# Tuning a nanobody against a Pelagibacteraceae NusB/RsmB/TIM44 domain protein

The target is a NusB/RsmB/TIM44 domain-containing protein from unclassified Pelagibacteraceae, possibly one domain of a longer chain. The site spans several helices and a loop, and mixes charged and aromatic residues.

Target sequence: MLNLNRNTRLFFFQYIFQREYSTDFELDEFIAKNIKKRPFNKRKLKSLYDSFEINNQMIKNLLSPDVLKKTNKISIFLIYAFFSEFLLDKEKKNILMGEYIKLSKDFLTNDEVKYFNFLLDDIAQKAP

Starting nanobody (VHH): QVQLVESGGGVVQPGRSLRLSCAASGFDVSYSGMGWYRQAPGKQRELVARIGNIIDSTNYADSVKGRFTISRDNSKNTMYLQMNSLKPEDTAVYYCAARVLISRSKIKTYWGQGTQVTVSS

Structure prediction before any mutation:
């Protein structure tokens, strides 16, 4: 219960990262490698994964080529994670922005967090 | 109707270069993770190079690092493998592969037919 959603979001972010840099992990293989590291909500992780796979093309289009080139790569993966969850429940936009900003502080400098926050807000306004 | 078609293989002397092409149809290469694999006679198919679809990250087999370069031209819907400083041990059939979203939350790996690369003195 405590930190369950944060751990699930962290694992989801790590899955997106590993997908980009490795040959192909199925989600079930990722879960098997990580199931004993921290408690997480497996059902939520699978829902986030499904959203990511359905929506990644739209998310990439919202980011534009210039943003993809110029933005810190960790921020890009966090944006994908945020939008995958946001698209499951658009009414929770502000809550989810807060949660992903908190998560980003484990990985980003203060200036990078400020820019990440700007990108989340800008892109969320453009999302259908 | 997803299709991958390799070209650019051939017979070359050691130290020479080849550029392989993988023309894709039925999906947009900019949204799929893709890679090059090779299989020498009597050996298992092995990953040579891959390119991601979020930030175009690349990863190479240790045996080809510094010699081979994977790239993607989204305007031509084509992936490439530039192979420099070819060695006899690079001799293999080279295959391109792509992970393509085919239905809600279902991804399938598609393979090309392969193109032969032979490096001999």
């Amino acid at each position: 219960m405590l930190n369950l959603n944060r751990n699930t979001r962290l694992f989801f972010f790590q899955y997106i990262f590993q997908r980009e840099y490795s040959t192909d992990f199925e989600l079930d293989e990722f879960i098997a490698k990580n199931i004993k590291k921290r408690p997480f909500n497996k059902r939520k992780l699978k829902s986030l994964y499904d959203s990511f796979e359905i929506n990644n093309q739209m998310i990439k289009n919202l980011l534009s080529p210039d943003v993809l080139k110029k933005t810190n790569k960790i921020s890009i993966f966090l944006i994908y994670a945020f939008f995958s969850e946001f698209l499951l429940d658009k009414e929770k936009k502000n809550i989810l922005m807060g949660e992903y900003i908190k998560l980003s502080k484990d990985f980003l400098t203060n200036d990078e967090v400020k820019y990440f926050n700007f990108l989340l807000d800008d892109i969320a306004q453009k999302a259908p | 109707q997803v299709q991958l078609v390799e070209s650019g293989g051939g017979v070359v002397q050691p130290g020479r270069s080849l550029r392989l092409s993988c023309a894709a149809s039925g999906f947009d290469v900019s949204y799929s993770g893709m890679g090059w694999y090779r299989q020498a006679p009597g050996k298992q198919r092995e990953l040579v190079a891959r390119i991601g679809n979020i930030i175009d990250s690349t990863n190479y087999a240790d045996s080809v690092k510094g010699r081979f370069t994977i790239s993607r031209d989204n305007s031509k819907n084509t992936m490439y493998l530039q192979m420099n400083s070819l060695k006899p041990e690079d001799t293999a059939v080279y295959y391109c592969a792509a992970r393509v979203l085919i239905s809600r939350s279902k991804i399938k790996t598609y393979w090309g037919q392969g193109t032969q690369v032979t490096v001999s003195s």

Numbering runs sequentially along each chain and follows no antibody scheme. Every structure and outcome here is computed, and none is measured. Each variant is built on and compared with the best design so far, called the template.

## 1. D56H

Modeling suggests that with D56H the binder loses much of its affinity. Its Asp56, in CDR2, hydrogen bonds to target Glu20 through the backbone. Histidine could in principle do the same, so that contact does not explain the loss, and the variant cannot be placed reliably.

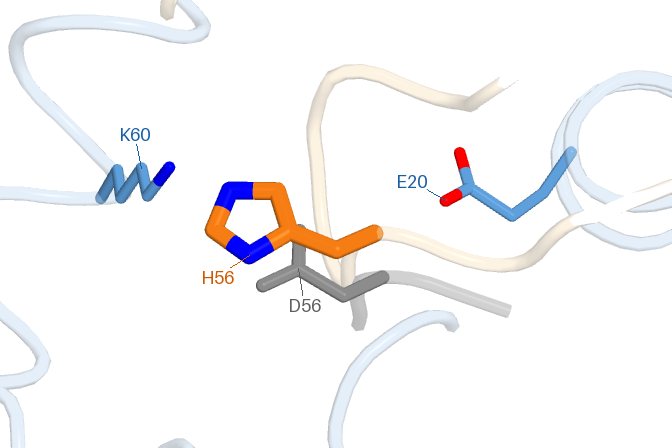
D56H near target Glu20 and Lys60, with the old side chain gray, the new one orange and target residues blue. Only one of the repeated predictions is pictured each time, with dashes for its possible hydrogen bonds; only those that persist from model to model count as bonds in the text.

## 2. R99N

With R99N, predicted binding suffers. Arg99 in CDR3 rests against target Asp24 and forms a salt bridge with target Glu26. The new pose is uncertain, but a short, neutral asparagine probably serves this acidic loop less well.

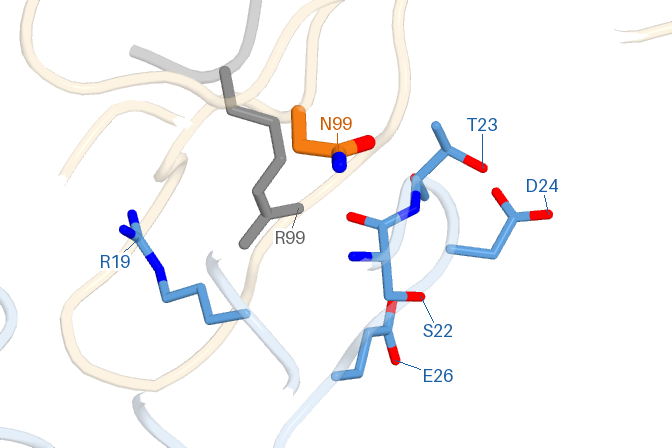
R99N beside target Thr23, Asp24 and Glu26.

## 3. R50N/I55R

Carrying R50N/I55R, the binder is predicted to be severely impaired. In CDR2, Arg50 hydrogen bonds to the backbone of target Glu20, while Ile55 nestles against target Glu20, Lys73, Ile76 and Phe77. No dependable complex emerges. Arginine may fit poorly among those nonpolar groups and beside a lysine, though either change could be responsible.

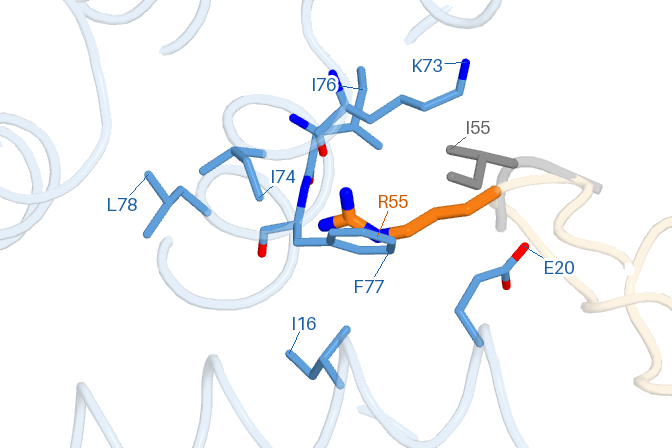
I55R laid onto the template's pose, near target Lys73, Ile76 and Phe77.

## 4. S30G/S57N

The binder with S30G/S57N is a comparable predicted hit to the template, which stays. Gly30 in CDR1 keeps the backbone bond to target Lys60. Asn57 in CDR2 loses some hydrogen bonding to target Glu20 but keeps its backbone bond there and still lies against target Tyr21. The preserved main-chain contacts may explain the tolerance.

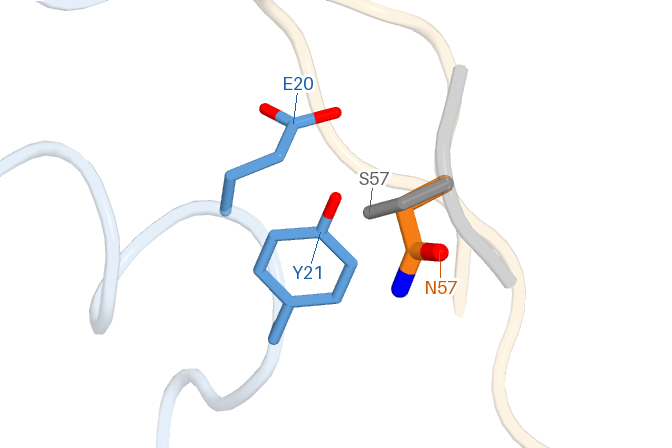
S57N beside target Glu20 and Tyr21.

## 5. S30T/D56S

Modeling suggests that S30T/D56S costs a great deal of affinity. Binder Ser30 and Asp56 use their backbones to bond to target Lys60 and Glu20, respectively. The new side chains might disturb loop shape, but without a trustworthy structure the cause stays open.

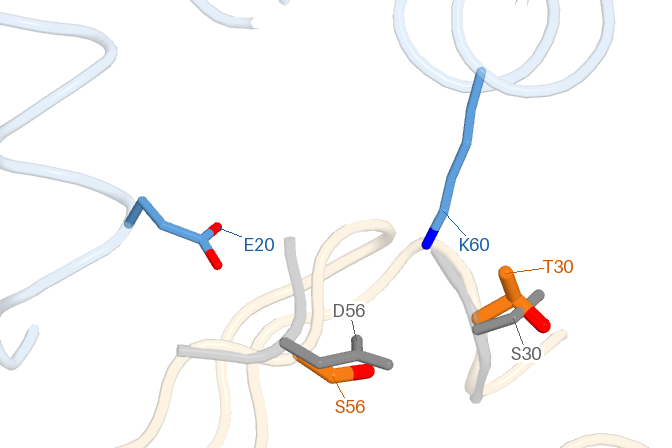
S30T/D56S laid onto the template's pose, with target Glu20 and Lys60.

## 6. N53H/I54R

As for N53H/I54R, computed binding suffers badly. The backbone of CDR2's Asn53 bonds to target Glu20 and Lys60, and binder Ile54 sits against target Phe52, Phe77 and Tyr80. Burying a charge among those rings is a plausible problem, although the pose is unresolved and the histidine may contribute.

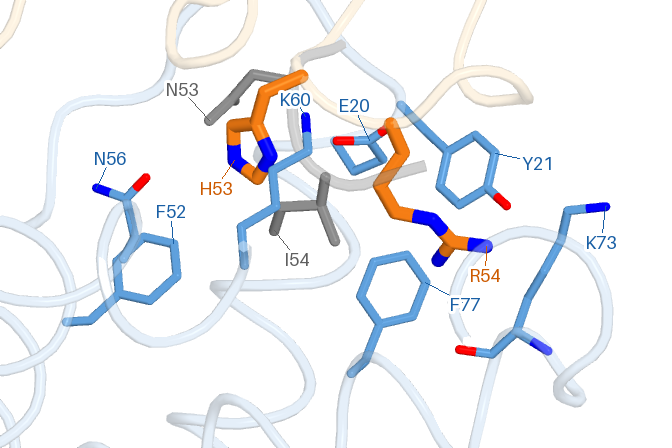
N53H/I54R laid onto the template's pose, near target Glu20, Phe52 and Phe77.

## 7. D56G/L101F

Carrying D56G/L101F, the binder is expected to bind less well than the template. Glycine could loosen CDR2 at target Glu20, and phenylalanine adds bulk where CDR3's Leu101 meets target Glu53. The modeled placement is too doubtful to support either idea.

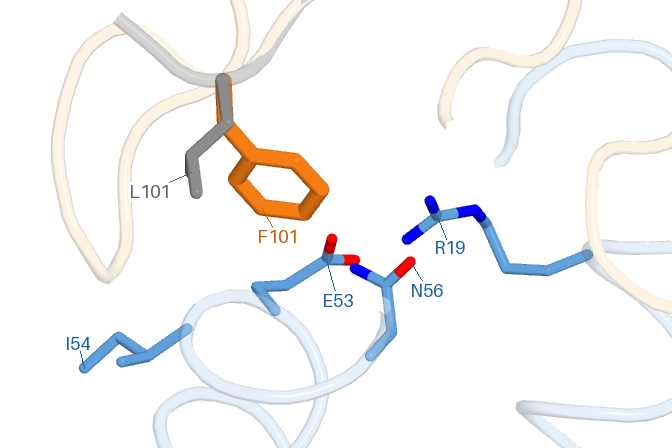
L101F laid onto the template's pose, near target Glu53 and Ile54.

## 8. R50S/S105A

The binder with R50S/S105A is a stronger predicted hit and becomes the template. Its Ser50 gives up arginine's bond to the target Glu20 backbone and only grazes target Tyr21, Ser22 and Thr23. In CDR3, Ala105 trades a hydrogen bond to target Asp50 for packing. Binder Ser57 gains a bond to target Tyr21 and loses one to the Glu20 backbone. These exchanges do not clearly explain the gain.

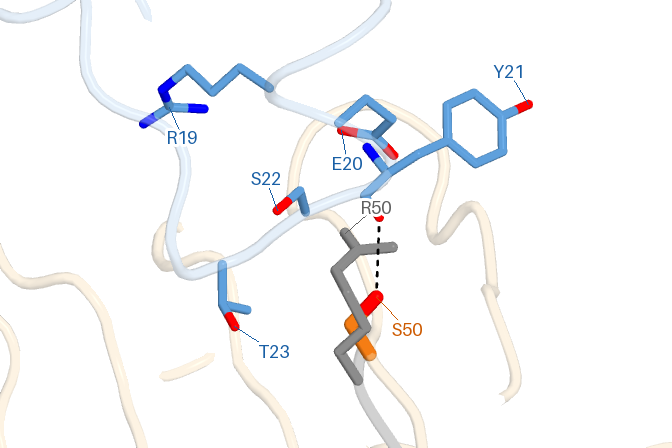
R50S beside target Glu20, Tyr21 and Thr23.

## 9. A105L

Modeling suggests that with A105L the binder retains its affinity, so Ala105 stays. Leucine still touches target Asp50 and also reaches target Ile54, but the added nonpolar contact appears to be worth little.

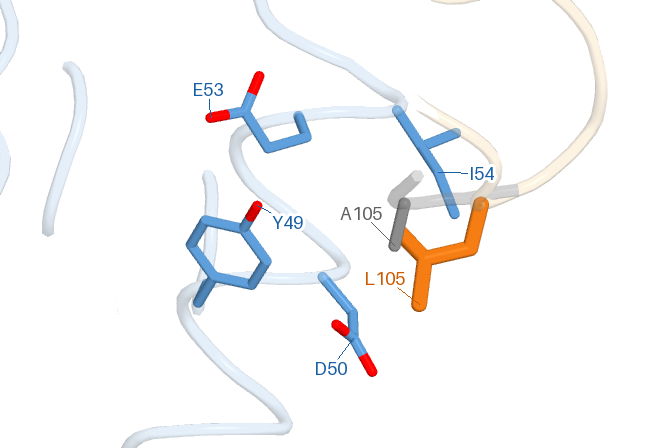
A105L near target Asp50 and Ile54.

## 10. Y31P/T58V

With Y31P/T58V, predicted binding drops sharply. Tyr31 in CDR1 lies against target Gln57 and Lys60 and bonds to target Asn61, whereas Thr58 in CDR2 merely brushes target Tyr21. No clear binding mode remains. Proline may distort CDR1, but its effect is not isolated.

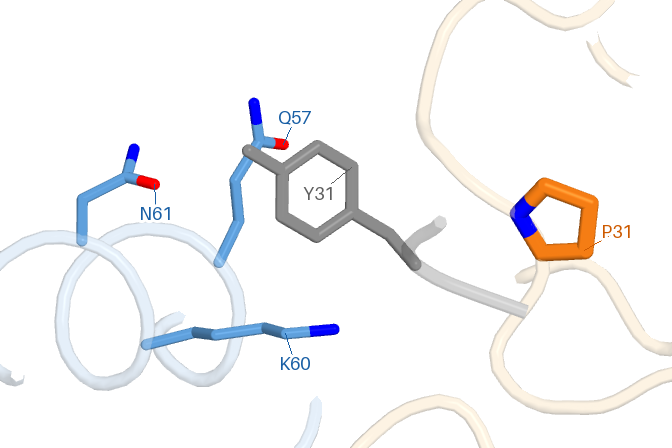
Y31P laid onto the template's pose, with target Gln57, Lys60 and Asn61.

## 11. Y31Q/R99W

Carrying Y31Q/R99W, the binder is greatly impaired in modeled binding and has no settled pose. Glutamine replaces the ring beside target Gln57, and tryptophan cannot reproduce binder Arg99's salt bridge to target Glu26. A penalty for losing that charge would agree with R99N.

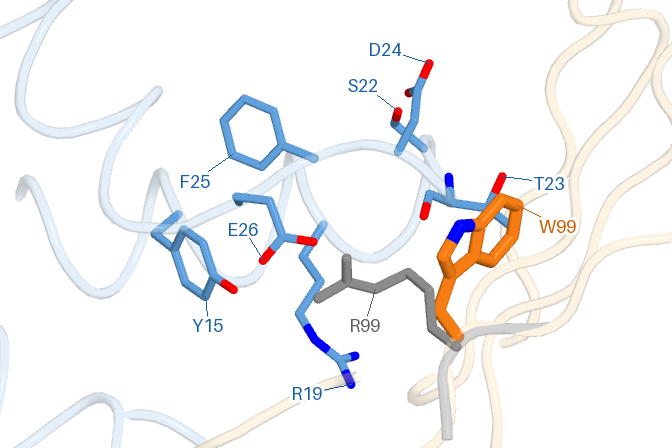
R99W laid onto the template's pose, near target Arg19, Phe25 and Glu26.

## 12. Y31N/I54L

The binder with Y31N/I54L is a stronger computed hit, and both changes carry forward. Its Leu54 keeps the aromatic contacts, adds packing on target Asn56 and makes a backbone bond to target Tyr80. Binder Asn31 keeps only the contact with target Gln57, while binder Asp56 gains a salt bridge to target Lys60. Leucine's different branching may seat CDR2 better, or the smaller residue in CDR1 may make room.

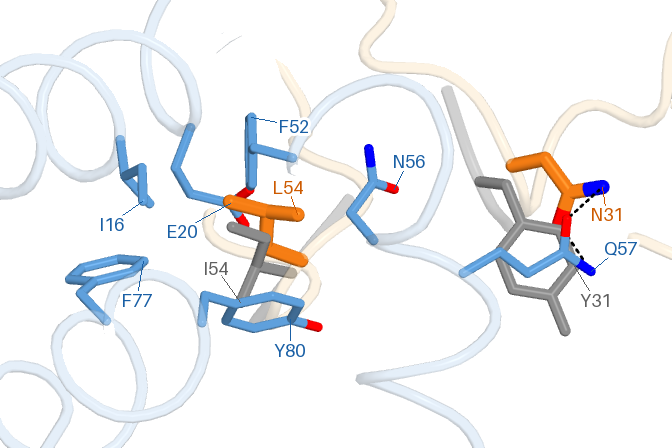
Y31N/I54L with target Phe52, Asn56, Gln57, Phe77 and Tyr80.

## 13. L54P/S57I

Modeling suggests a large loss of affinity upon L54P/S57I, with no credible complex. Binder Leu54 bonds through its backbone to target Glu20 and Tyr80, and binder Ser57 bonds to target Glu20 and Tyr21. Proline removes a backbone NH and isoleucine a hydroxyl, so both could weaken this network.

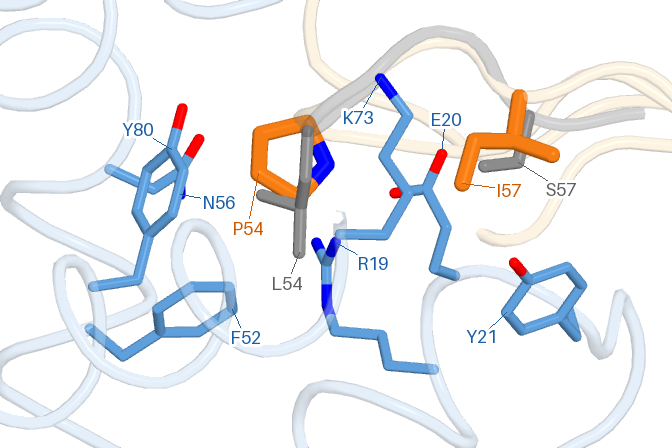
L54P/S57I near target Glu20, Tyr21 and Tyr80.

## 14. L101M/I107S

With L101M/I107S, predicted binding improves, and the pair joins the template. In CDR3, Ser107 hydrogen bonds to target Glu53 where isoleucine only leaned on it, plausibly a better match for a carboxylate. Binder Met101, like leucine, hardly reaches the target. The backbones of binder Met34 and Gly35 also pick up bonds to target Thr23 as binder Tyr37 lets go of it.

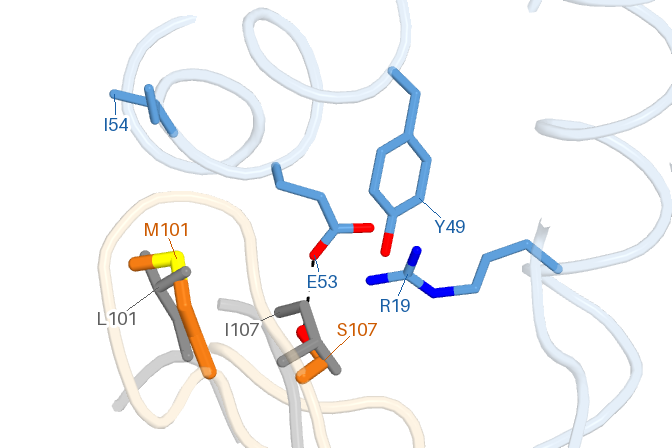
L101M/I107S near target Tyr49, Glu53 and Ile54.

## 15. M101Y

Carrying M101Y, the binder is improved in predicted binding and becomes the template. Methionine only skims target Glu53, but tyrosine lies across target Tyr49, Asp50, Glu53 and Ile54 and hydrogen bonds to Asp50. A broad ring with a polar tip seems well suited to this partly greasy, partly acidic helix face.

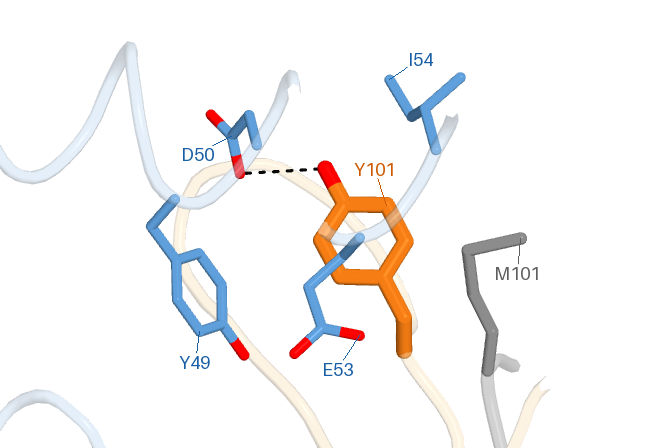
M101Y with target Tyr49, Asp50, Glu53 and Ile54.

## 16. Y101R

The binder with Y101R is a weaker predicted hit, so Tyr101 stays. Arginine bonds to the backbone of target Glu53 and Ile54 and still touches the latter, but abandons target Tyr49 and Asp50. Even near acidic residues, positive charge apparently cannot replace tyrosine's fit.

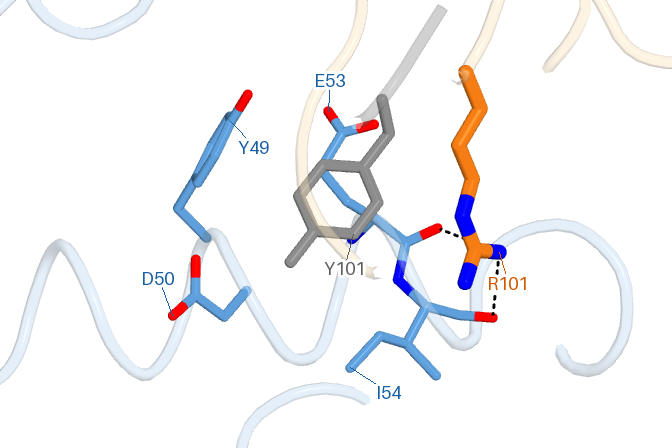
Y101R with target Tyr49, Asp50, Glu53 and Ile54.

## 17. N31S/S50R

Modeling suggests that with N31S/S50R the binder gains affinity, and both changes are kept. Its Ser31 makes a backbone bond to target Arg19, which asparagine scarcely reaches, and binder Ser30 gains a bond to target Gln57. The restored Arg50 again bonds to the target Glu20 backbone and covers target Tyr21 and Thr23. Arginine leaves and returns in improved variants, each time with a second change, so its own contribution is unresolved.

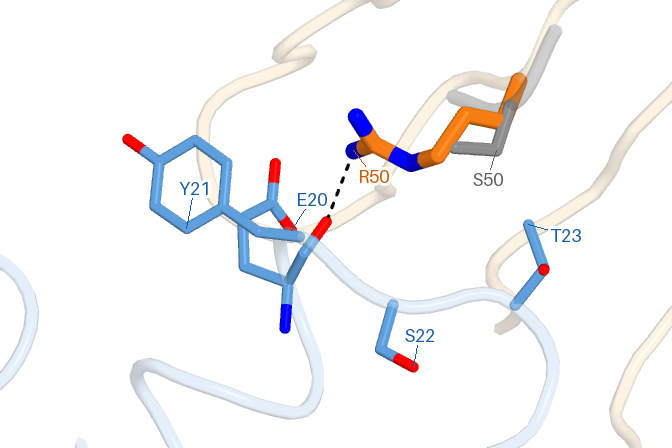
S50R beside target Glu20, Tyr21, Ser22 and Thr23.

## The best design

Variant 17 is the best overall and is predicted to bind far better than the start. Its net changes are Y31S/I54L/L101Y/S105A/I107S.

Final sequence: QVQLVESGGGVVQPGRSLRLSCAASGFDVSSSGMGWYRQAPGKQRELVARIGNLIDSTNYADSVKGRFTISRDNSKNTMYLQMNSLKPEDTAVYYCAARVYISRAKSKTYWGQGTQVTVSS

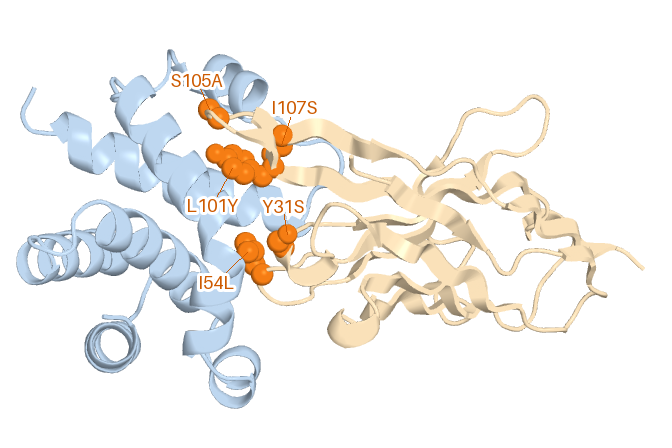
The final complex, with the target pale blue, the binder pale orange and side chains that differ from the start as orange spheres.

## What this target wants

The predictions favor a CDR2 whose backbone, from binder positions 53 to 57, hydrogen bonds to target Glu20. Within that loop they favor aliphatic side chains at 54 and 55, against target Phe52, Ile76, Phe77 and Tyr80, and aspartate at 56, near target Lys60.

In CDR3 they favor arginine at 99 to pair with target Glu26, and tyrosine at 101 to cover the helix around target Asp50. That tyrosine is the only gain traced to a single change. Small residues at binder positions 31, 105 and 107 accompany improvements, though leucine also serves at 105, and position 50 accepts arginine or serine.

The predictions argue against replacing binder Asp56 or Arg99, or swapping Tyr101 for arginine. Less certainly, because the evidence comes from paired changes, they disfavor arginine at binder positions 54 and 55 and proline at 31 and 54.